# Side-chain requirements of a minibinder against a DUF6879 domain-containing protein

Target, a DUF6879 domain-containing protein: MPSSVPSFAELLGQTEQSAVHLELRDFYAPTERFEAWRRGERIDWEDRESWWHPYDQLIADTVARGVAIRRTRVVSEPVSEYIRWEHYVTHANVTAGEQVRWLPRRLTTNIPLPGNDFWLFDTTLLRVHHFSGDGVVVEDEITADAETVKLCFTAFEVVWKRAIPHHLYEI

Starting minibinder, 67 residues: MEVEWPLEDMLDFLERLARMDFGDVSVEILREAIEKLRERFSSRKRFSLSDSSLMYRVLREIIEELR

Computed backbone of the complex, before any changes:
């Protein structure tokens, strides 16, 4: 019988101090929400019930417990259409209580970066996202390896310190 | 008061979690699993975040059965 690994929601529920997410790609596999936006559909941000999802609530509950959630998006400029969409919807992340920053990739020449996107929980447990060349998640790797954790956290902190807060990042 | 969502918003949330947790499972399997989950909960109209734990456990079981 295979045993289950903790879900993302379970990992956040177990987190006591911090969760950080590093995003490194200019494109991820498109969703219907992205395609609708591409067709011209827009979110009525003033009608919270129309866009507030259980994910947003999970984040809000986690932040309410005192957990700091930080997200950094490393992007190439001029930004892709997909990143323009992500910038547009980041209002939801910020409203839920995430701290979100942006770093133009041209400013990372002297930063050693890990090869993969990840979440790091309480600076101890990594959830690494393995993407295909077409931007589809093909595997998530869970590891607490101390050397790997230290390398990923160090990279996140360097990127975070240099990155631009969402409310100041114009595209 | 606890915020509630219709079934489709809850399914979208659970699918997003499953894509993060089951990155090695095909999109076809995930979509079939969500459809089976929809059928199981179709008689109920409103869901809260606290409902998600049970629903996600059921979803994981369905995914394991299909893979």
């Amino acid at each position: 019988m295979p045993s289950s690994v903790p879900s993302f929601a379970e990992l956040l529920g177990q987190t006591e101090q911090s969760a950080v997410h590093l995003e490194l790609r200019d494109f991820y596999a498109p969703t219907e929400r992205f395609e609708a936006w591409r067709r011209g559909e827009r979110i009525d941000w003033e009608d919270r019930e129309s866009w507030w999802h259980p994910y947003d609530q999970l984040i809000a509950d986690t932040v309410a417990r005192g957990v700091a959630i930080r997200r950094t998006r490393v992007v190439s400029e001029p930004v892709s259409e997909y990143i323009r969409w992500e910038h547009y919807v980041t209002h939801a992340n910020v409203t839920a209580g995430e701290q979100v920053r942006w770093l133009p990739r041209r400013l990372t020449t002297n930063i050693p970066l890990p090869g993969n996107d990840f979440w790091l929980f309480d600076t101890t447990l990594l959830r690494v996202h393995h993407f295909s060349g077409d931007g589809v998640v093909v595997e998530d790797e869970i590891t607490a390896d101390a050397e790997t954790v230290k390398l990923c956290f160090t990279a996140f902190e360097v990127v975070w310190k240099r990155a631009i807060p969402h409310h100041l990042y114009e595209i | 008061m606890e915020v509630e969502w219709p079934l489709e918003d809850m399914l979208d949330f659970l699918e997003r979690l499953a894509r993060m947790d089951f990155g090695d499972v095909s999109v076809e399997i995930l979509r079939e699993a969500i459809e089976k989950l929809r059928e199981r909960f179709s008689s109920r109209k409103r869901f809260s975040l606290s409902d998600s734990s049970l629903m996600y456990r059921v979803l994981r079981e369905i995914i394991e059965e299909l893979r």

The target site includes the stretch from W52 to L58, which passes from a loop into a helix, the N-terminal residues around F8, and a largely strand surface bearing R127 and V137 to D140. All structures and binding effects described here are computed and await experimental testing. Each step is compared with the parent sequence, the best design up to that point. The starting binder cannot be placed reliably on the target, so its contacts are unknown.

## Helices 1 and 3

Step 1, D21V/E64D, replaces an acid in helix 1 with a branched hydrocarbon and shortens another in helix 3. In silico, affinity declines relative to the parent sequence. The variant also lacks a dependable placement, leaving no contacts to explain the decline.

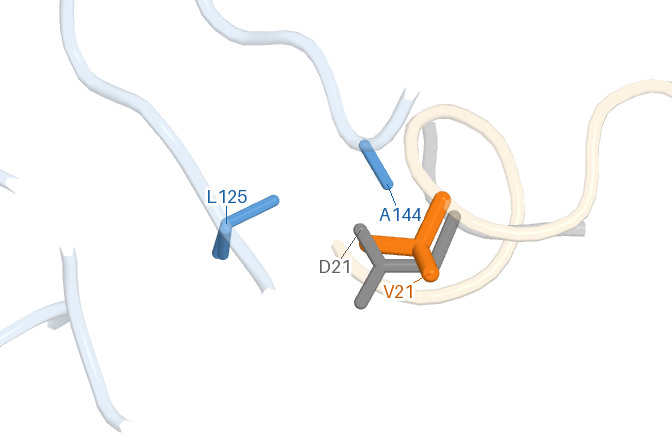
D21V near target L125 and A144, with the old binder laid onto the new pose; in the close-ups, old side chains are gray, new ones orange and target residues blue. Throughout, dashed lines are the polar contacts of just the one model drawn; a bond that most other predictions lack is treated as absent in the text.

Step 2, D21N/Y56H, neutralizes the same helix 1 acid and puts a smaller, more polar ring in helix 3. The pair is predicted to hurt binding. Its placement is again uncertain, and the starting sequence is kept.

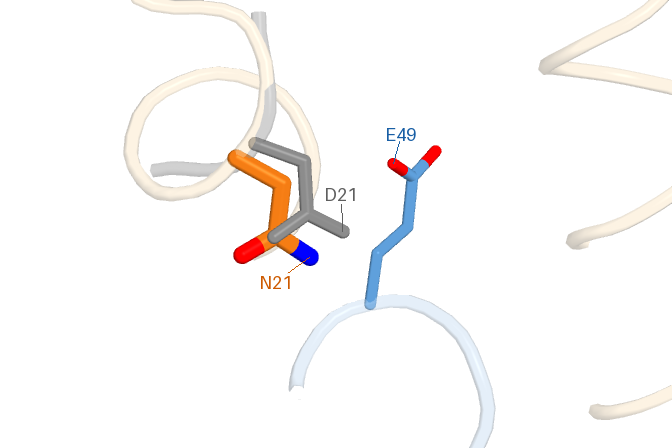
D21N near target E49, with the old binder laid onto the new pose.

Step 3, D9M/S53F, exchanges small polar residues in helices 1 and 3 for hydrophobic ones. The calculation places it far above the parent sequence, and both substitutions are carried forward. A defined complex emerges, with binder M9 against target H53 and P54, and binder F53 just grazing target A9. Methionine's flexible, nonpolar chain plausibly covers these rings better than a carboxylate, which is costly to bury, although the gain belongs to the pair.

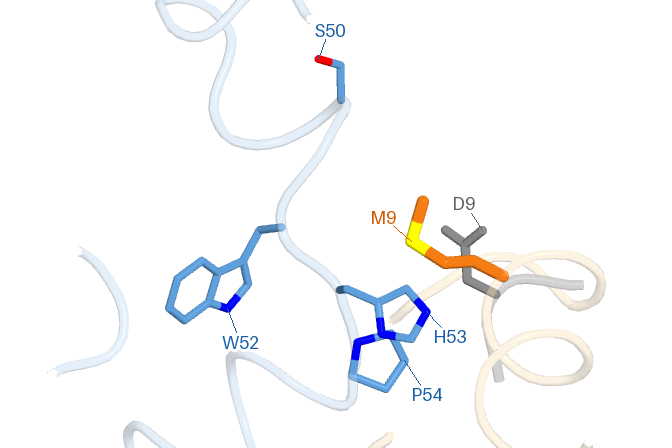
D9M with target S50, W52, H53 and P54.

Step 4, R16N, removes a helix 1 arginine that rests against target H53 but lies near the positive charge of target R33. Computed affinity is on par with the parent sequence, which is retained. The asparagine makes no lasting contact, so relief from repulsion may be offset by lost packing.

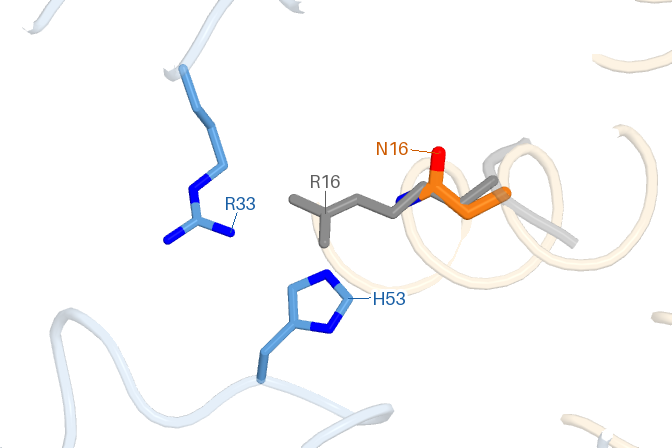
R16N with target R33 and H53.

## The N-terminal loop and the face of helix 1

Step 5, W5Q/F22P, alters two aromatic loop residues. Binder W5 hydrogen-bonds to the backbone of target W52 and lies against H53, P54 and Q57, while binder F22 only brushes target M1. The pair is expected to weaken binding severely. The complex is no longer well defined. Losing the indole is the likelier cause, since glutamine can donate a hydrogen bond but offers no broad ring for packing.

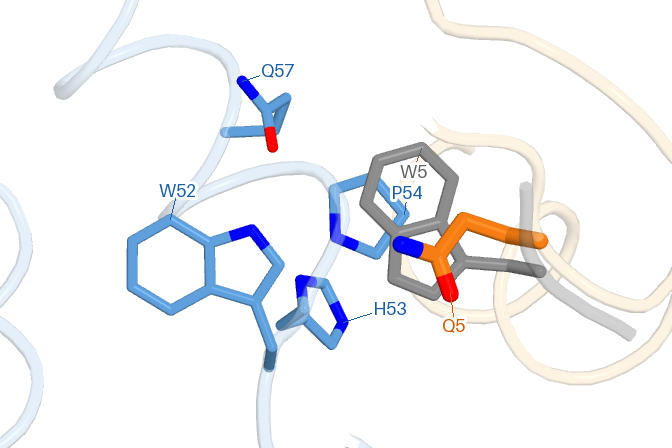
W5Q with target W52, H53, P54 and Q57.

Step 6, M9Q/F13M, changes two helix 1 residues that cover target H53 and P54, with binder F13 also reaching target Y55 and L58. Modelling puts it far below the parent sequence. No reliable binding mode survives, perhaps because a polar amide and a slimmer chain together leave this ring-rich patch poorly covered.

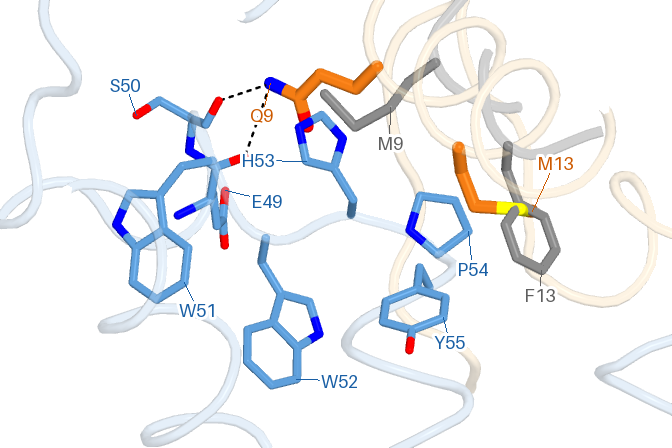
M9Q/F13M with target residues E49 through Y55.

Step 7, M9Y/R67K, replaces the methionine over target H53 and P54, along with the binder's terminal arginine, which skims target M1. In silico, affinity falls steeply. The binder's position becomes uncertain. As R67K is conservative and peripheral, the rigid tyrosine is the stronger suspect. Position 9 may need a chain both nonpolar and pliable, a combination that aspartate, glutamine and tyrosine all lack.

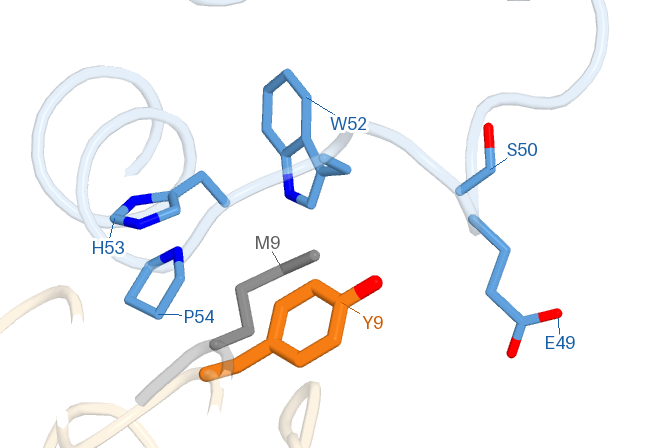
M9Y with target E49, S50, W52, H53 and P54.

Step 8, M10D/D12N, stays in helix 1, where M10 contacts target P54 and D12 hydrogen-bonds to target H53. The predicted harm to binding is large. The model loses its defined interface. A charge beside the proline's hydrocarbon ring is probably unfavorable, and asparagine may be a weaker partner for the histidine, but these effects cannot be separated.

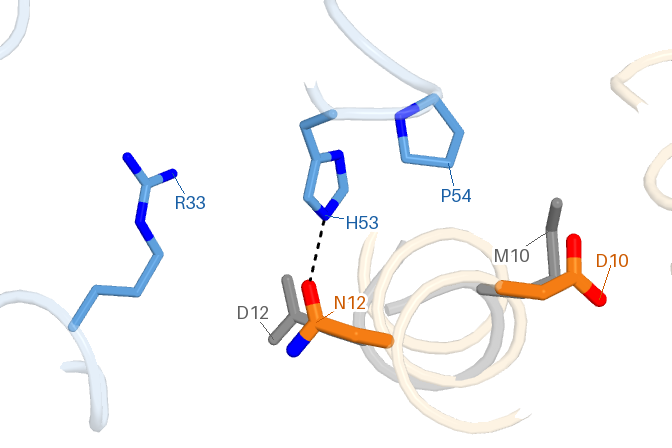
M10D/D12N with target R33, H53 and P54.

Step 9, D12Q/F13Y, lengthens and neutralizes the hydrogen-bonding partner of target H53 and adds a hydroxyl to the ring contacting target H53, P54, Y55 and L58. It falls below the parent sequence in the calculation. Binder Q12 merely grazes H53, and Y13 keeps only P54 and Y55. Binder Y56 gains a contact with target S7, apparently too little to offset the lost hydrogen bond and packing. None of the variants in this section is adopted.

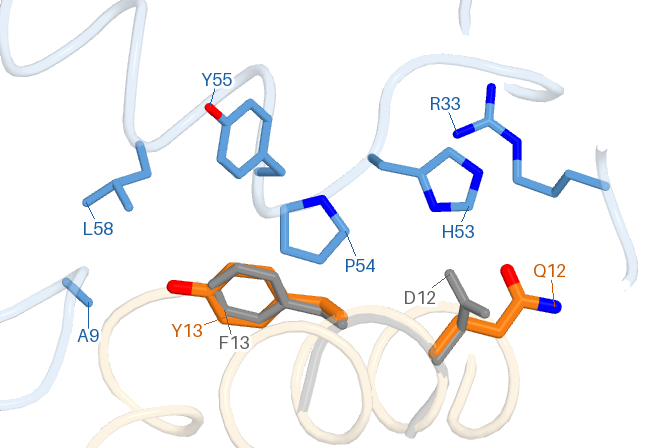
D12Q/F13Y with target A9, R33, H53, P54, Y55 and L58.

## The flanks of the helical face

Step 10, W5M/R60D, removes the tryptophan lying across target W52, H53, P54 and Q57, and reverses a helix 3 charge in light contact with target V5, S7 and E10. Computed affinity drops sharply, and the variant is set aside. It has no trustworthy placement. Methionine cannot reproduce the indole's hydrogen bond or flat surface, and the new aspartate may also repel target E10.

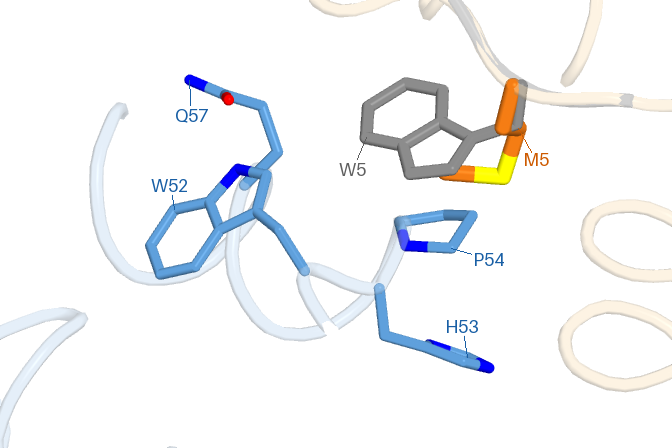
W5M with target W52, H53, P54 and Q57, with the variant laid onto the earlier design's pose.

Step 11, G23P, stiffens the loop after helix 1, where glycine makes only glancing contact with target V137 and V138. The substitution is predicted to help binding and joins the parent sequence. Proline settles against both valines and E139. Binder D21 gains a hydrogen bond to the backbone of target F8 and binder L49 reaches target P54, while binder L17 loses contact with F8. Added nonpolar surface and a less mobile loop could both contribute.

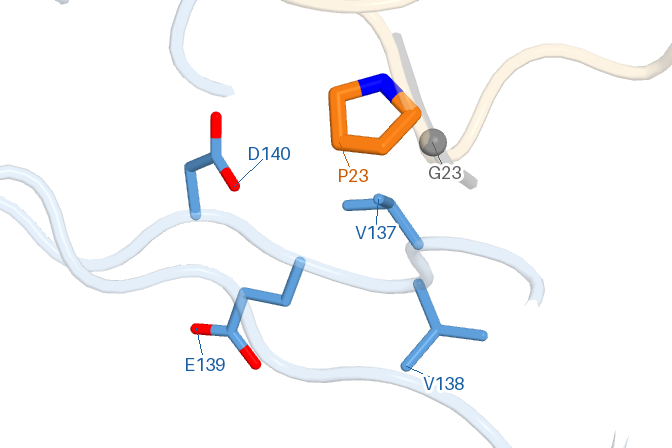
G23P with target V137, V138, E139 and D140.

Step 12, D21Y/R67V, replaces an aspartate that contacts target S7, hydrogen-bonds to the F8 backbone and forms a salt bridge with R127, as well as the terminal arginine that brushes target M1. Modelling places it far below the parent sequence. The docking becomes unreliable, most plausibly because a bulky, neutral ring cannot stand in for a compact carboxylate between a backbone amide and an arginine.

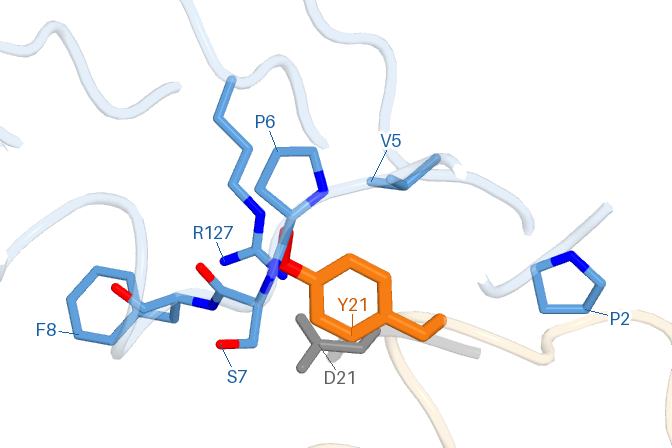
D21Y with target P2, V5, P6, S7, F8 and R127.

Step 13, R16V/D21W, changes that same aspartate and binder R16, which now rests on target Y55 while remaining near R33. In silico, affinity is greatly reduced. No clear complex is obtained. Tryptophan cannot form the salt bridge with target R127, and valine is short and poorly suited to helices, so either may be responsible.

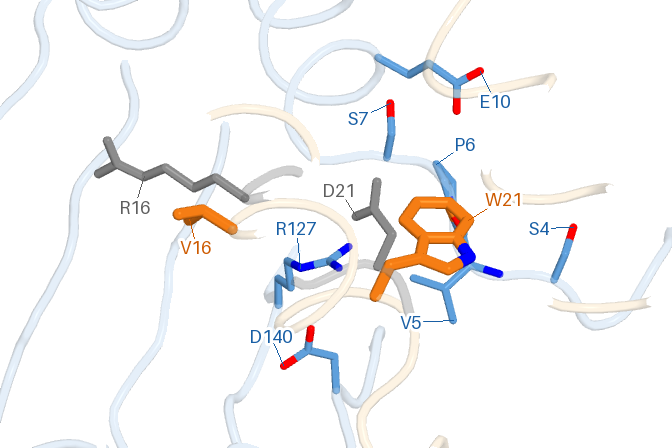
R16V/D21W with target S4, V5, P6, S7, E10, R127 and D140.

Step 14, L49F/R67G, enlarges a helix 3 leucine nestled against target P54, Q57 and L58, and removes the terminal side chain near target M1. The pair is expected to hurt binding badly. The binder's placement is unresolved. Phenylalanine may be too large for the space leucine fills, though R67G could contribute.

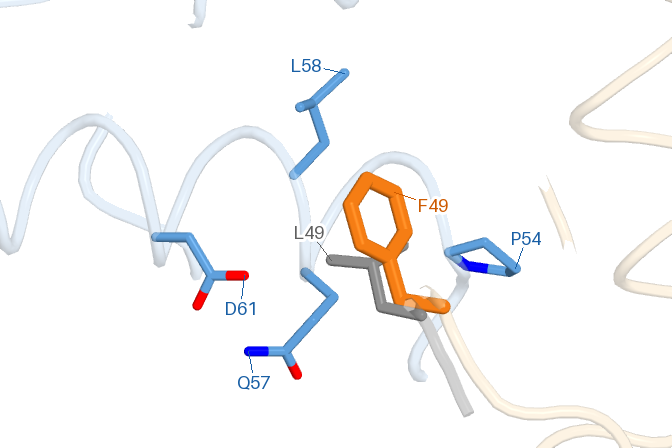
L49F with target P54, Q57, L58 and D61.

Step 15, D21I/D24A, removes the acid engaging target S7, F8 and R127, and a loop acid with no persistent contact. The calculation puts it far below the parent sequence, which stands unchanged since step 11. The interface again becomes indeterminate. Isoleucine is smaller than the aromatics tried here, suggesting that the missing carboxylate matters beyond any crowding.

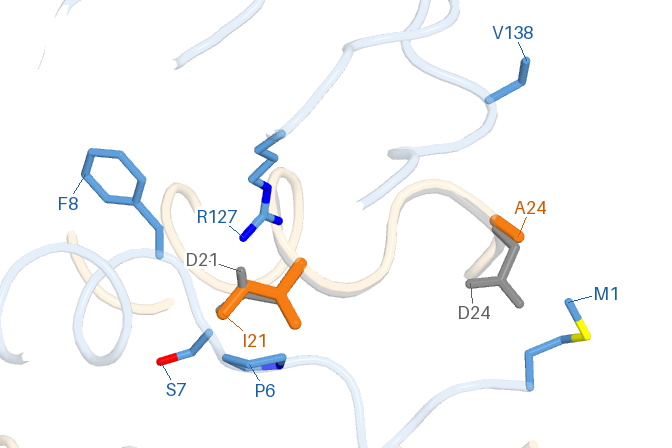
D21I/D24A with target M1, P6, S7, F8, R127 and V138, with the variant laid onto the earlier design's pose.

## The Y55 patch and its surroundings

Step 16, R16M/L17M, changes neighbors in helix 1. R16 touches target Y55 and sits near target R33, while L17 has no consistent partner. Computed affinity improves, and both substitutions are carried forward. Each methionine lies against Y55, and the pairing of positive charges is gone. Since R16N made little difference, the benefit probably involves long nonpolar chains covering the tyrosine as well as any relief from repulsion.

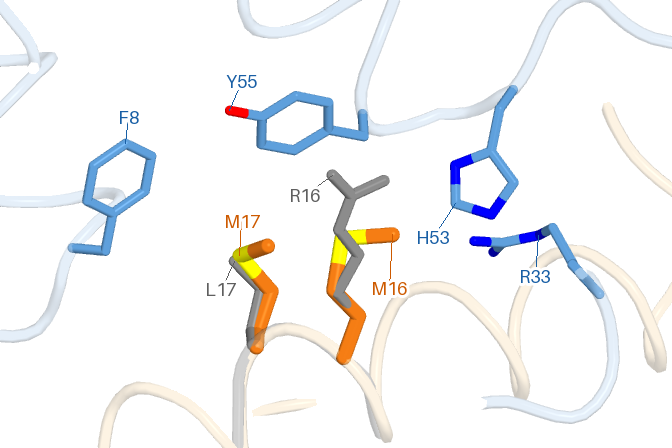
R16M/L17M with target F8, R33, H53 and Y55.

Step 17, V3P, alters an N-terminal loop residue in faint contact with target W52 and Q57. It is predicted to leave binding essentially unchanged and is not adopted. Proline sits more firmly against Q57 but no longer touches W52, which may be an even exchange at the rim.

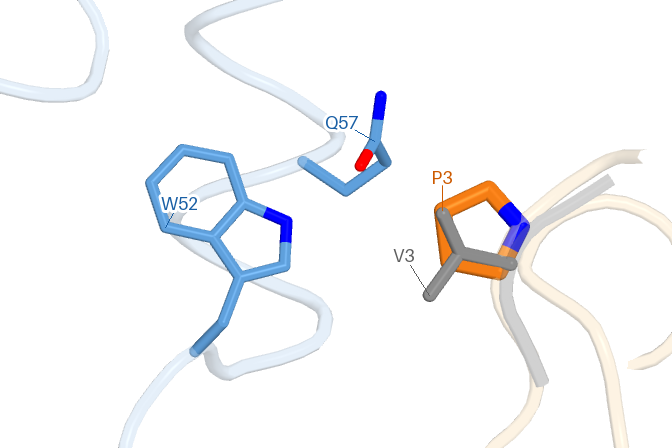
V3P with target W52 and Q57.

Step 18, L49V/R60M, shortens the leucine against target P54, Q57 and L58 and neutralizes the arginine that grazes target E10. Modelling places it far below the parent sequence, which is kept. Neither new residue maintains a contact, although binder M9 picks up target W51 and binder F22 picks up target P2. Valine seems too short. Together with step 14, this suggests a narrow size preference at position 49, though neither step isolates it.

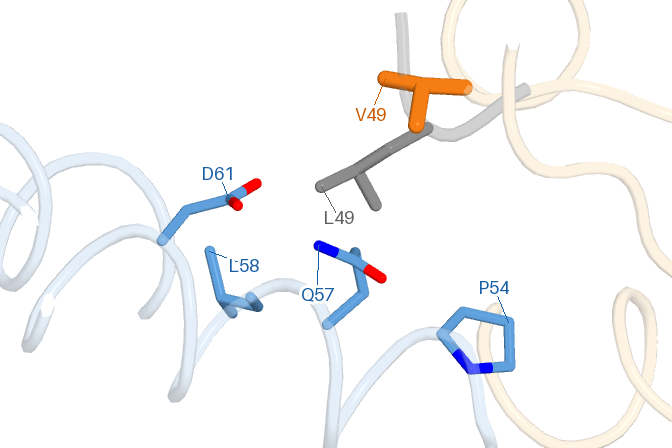
L49V with target P54, Q57, L58 and D61.

Step 19, P23A/D24G, trims the proline lying against target V137, V138 and E139, and the aspartate that brushes V138. In silico, affinity improves, and the pair is adopted. Alanine keeps all three contacts, while glycine lightly touches both valines. Such similar contacts do not explain the gain, which might reflect a more relaxed turn or one fewer acid near target E139 and D140. Proline's rigidity appears dispensable in this context.

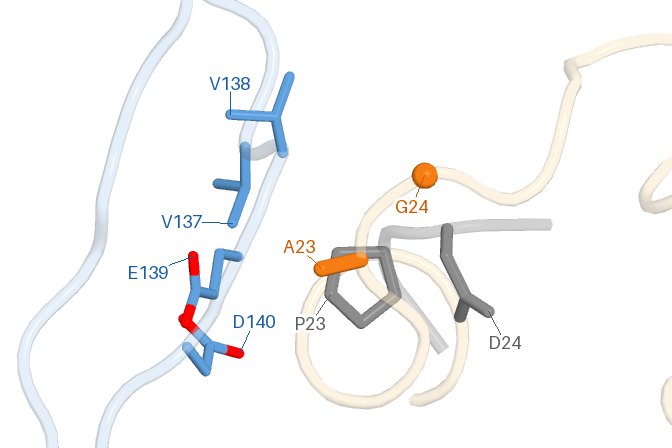
P23A/D24G with target V137, V138, E139 and D140.

## What the target asks of a binder

The best design combines D9M, R16M, L17M, G23A, D24G and S53F. It has a confidently modelled interface and is predicted to bind far better than the starting sequence.

Final minibinder: MEVEWPLEMMLDFLEMMARMDFAGVSVEILREAIEKLRERFSSRKRFSLSDSFLMYRVLREIIEELR

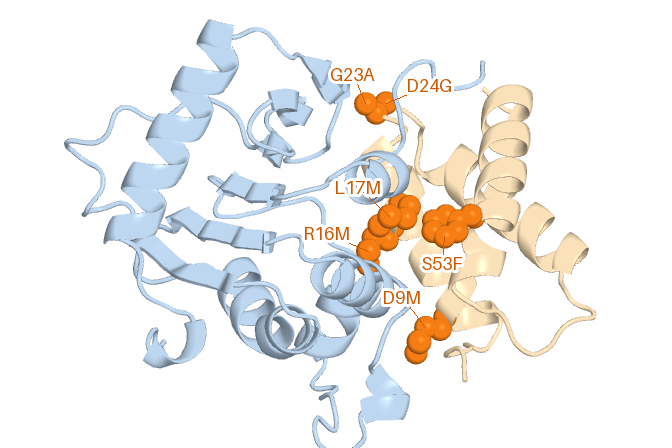
The whole final complex, with the target pale blue, the binder pale orange and side chains that differ from the start shown as orange spheres.

The predictions favor a largely nonpolar cover over target H53, P54 and Y55. On the binder, this means flexible methionines at 9 and 10, phenylalanine at 13, and methionines at 16 and 17, with M17 and M20 also contacting target F8. Leucine at 49 extends the cover to target Q57 and L58. Tryptophan at 5 provides both a broad ring and a hydrogen bond to the target W52 backbone.

Polar contacts border this core. The models favor aspartate at binder position 12 for target H53, and aspartate at 21 for the target F8 backbone and R127, which also hydrogen-bonds to the backbone of binder M20. A small nonpolar residue at 23 suits target V137 to E139, with alanine followed by glycine the best combination tried. At the periphery, binder E64 rests against target M1, and position 3 accepts valine or proline.

The predictions argue against removing the indole at 5 or the carboxylates at 12 and 21, introducing polar groups at 9, 10 or 13, and making residue 49 larger or smaller. Each of these cautions rests on paired substitutions, so they are firmest where different replacements agree, as at positions 5, 9, 21 and 49.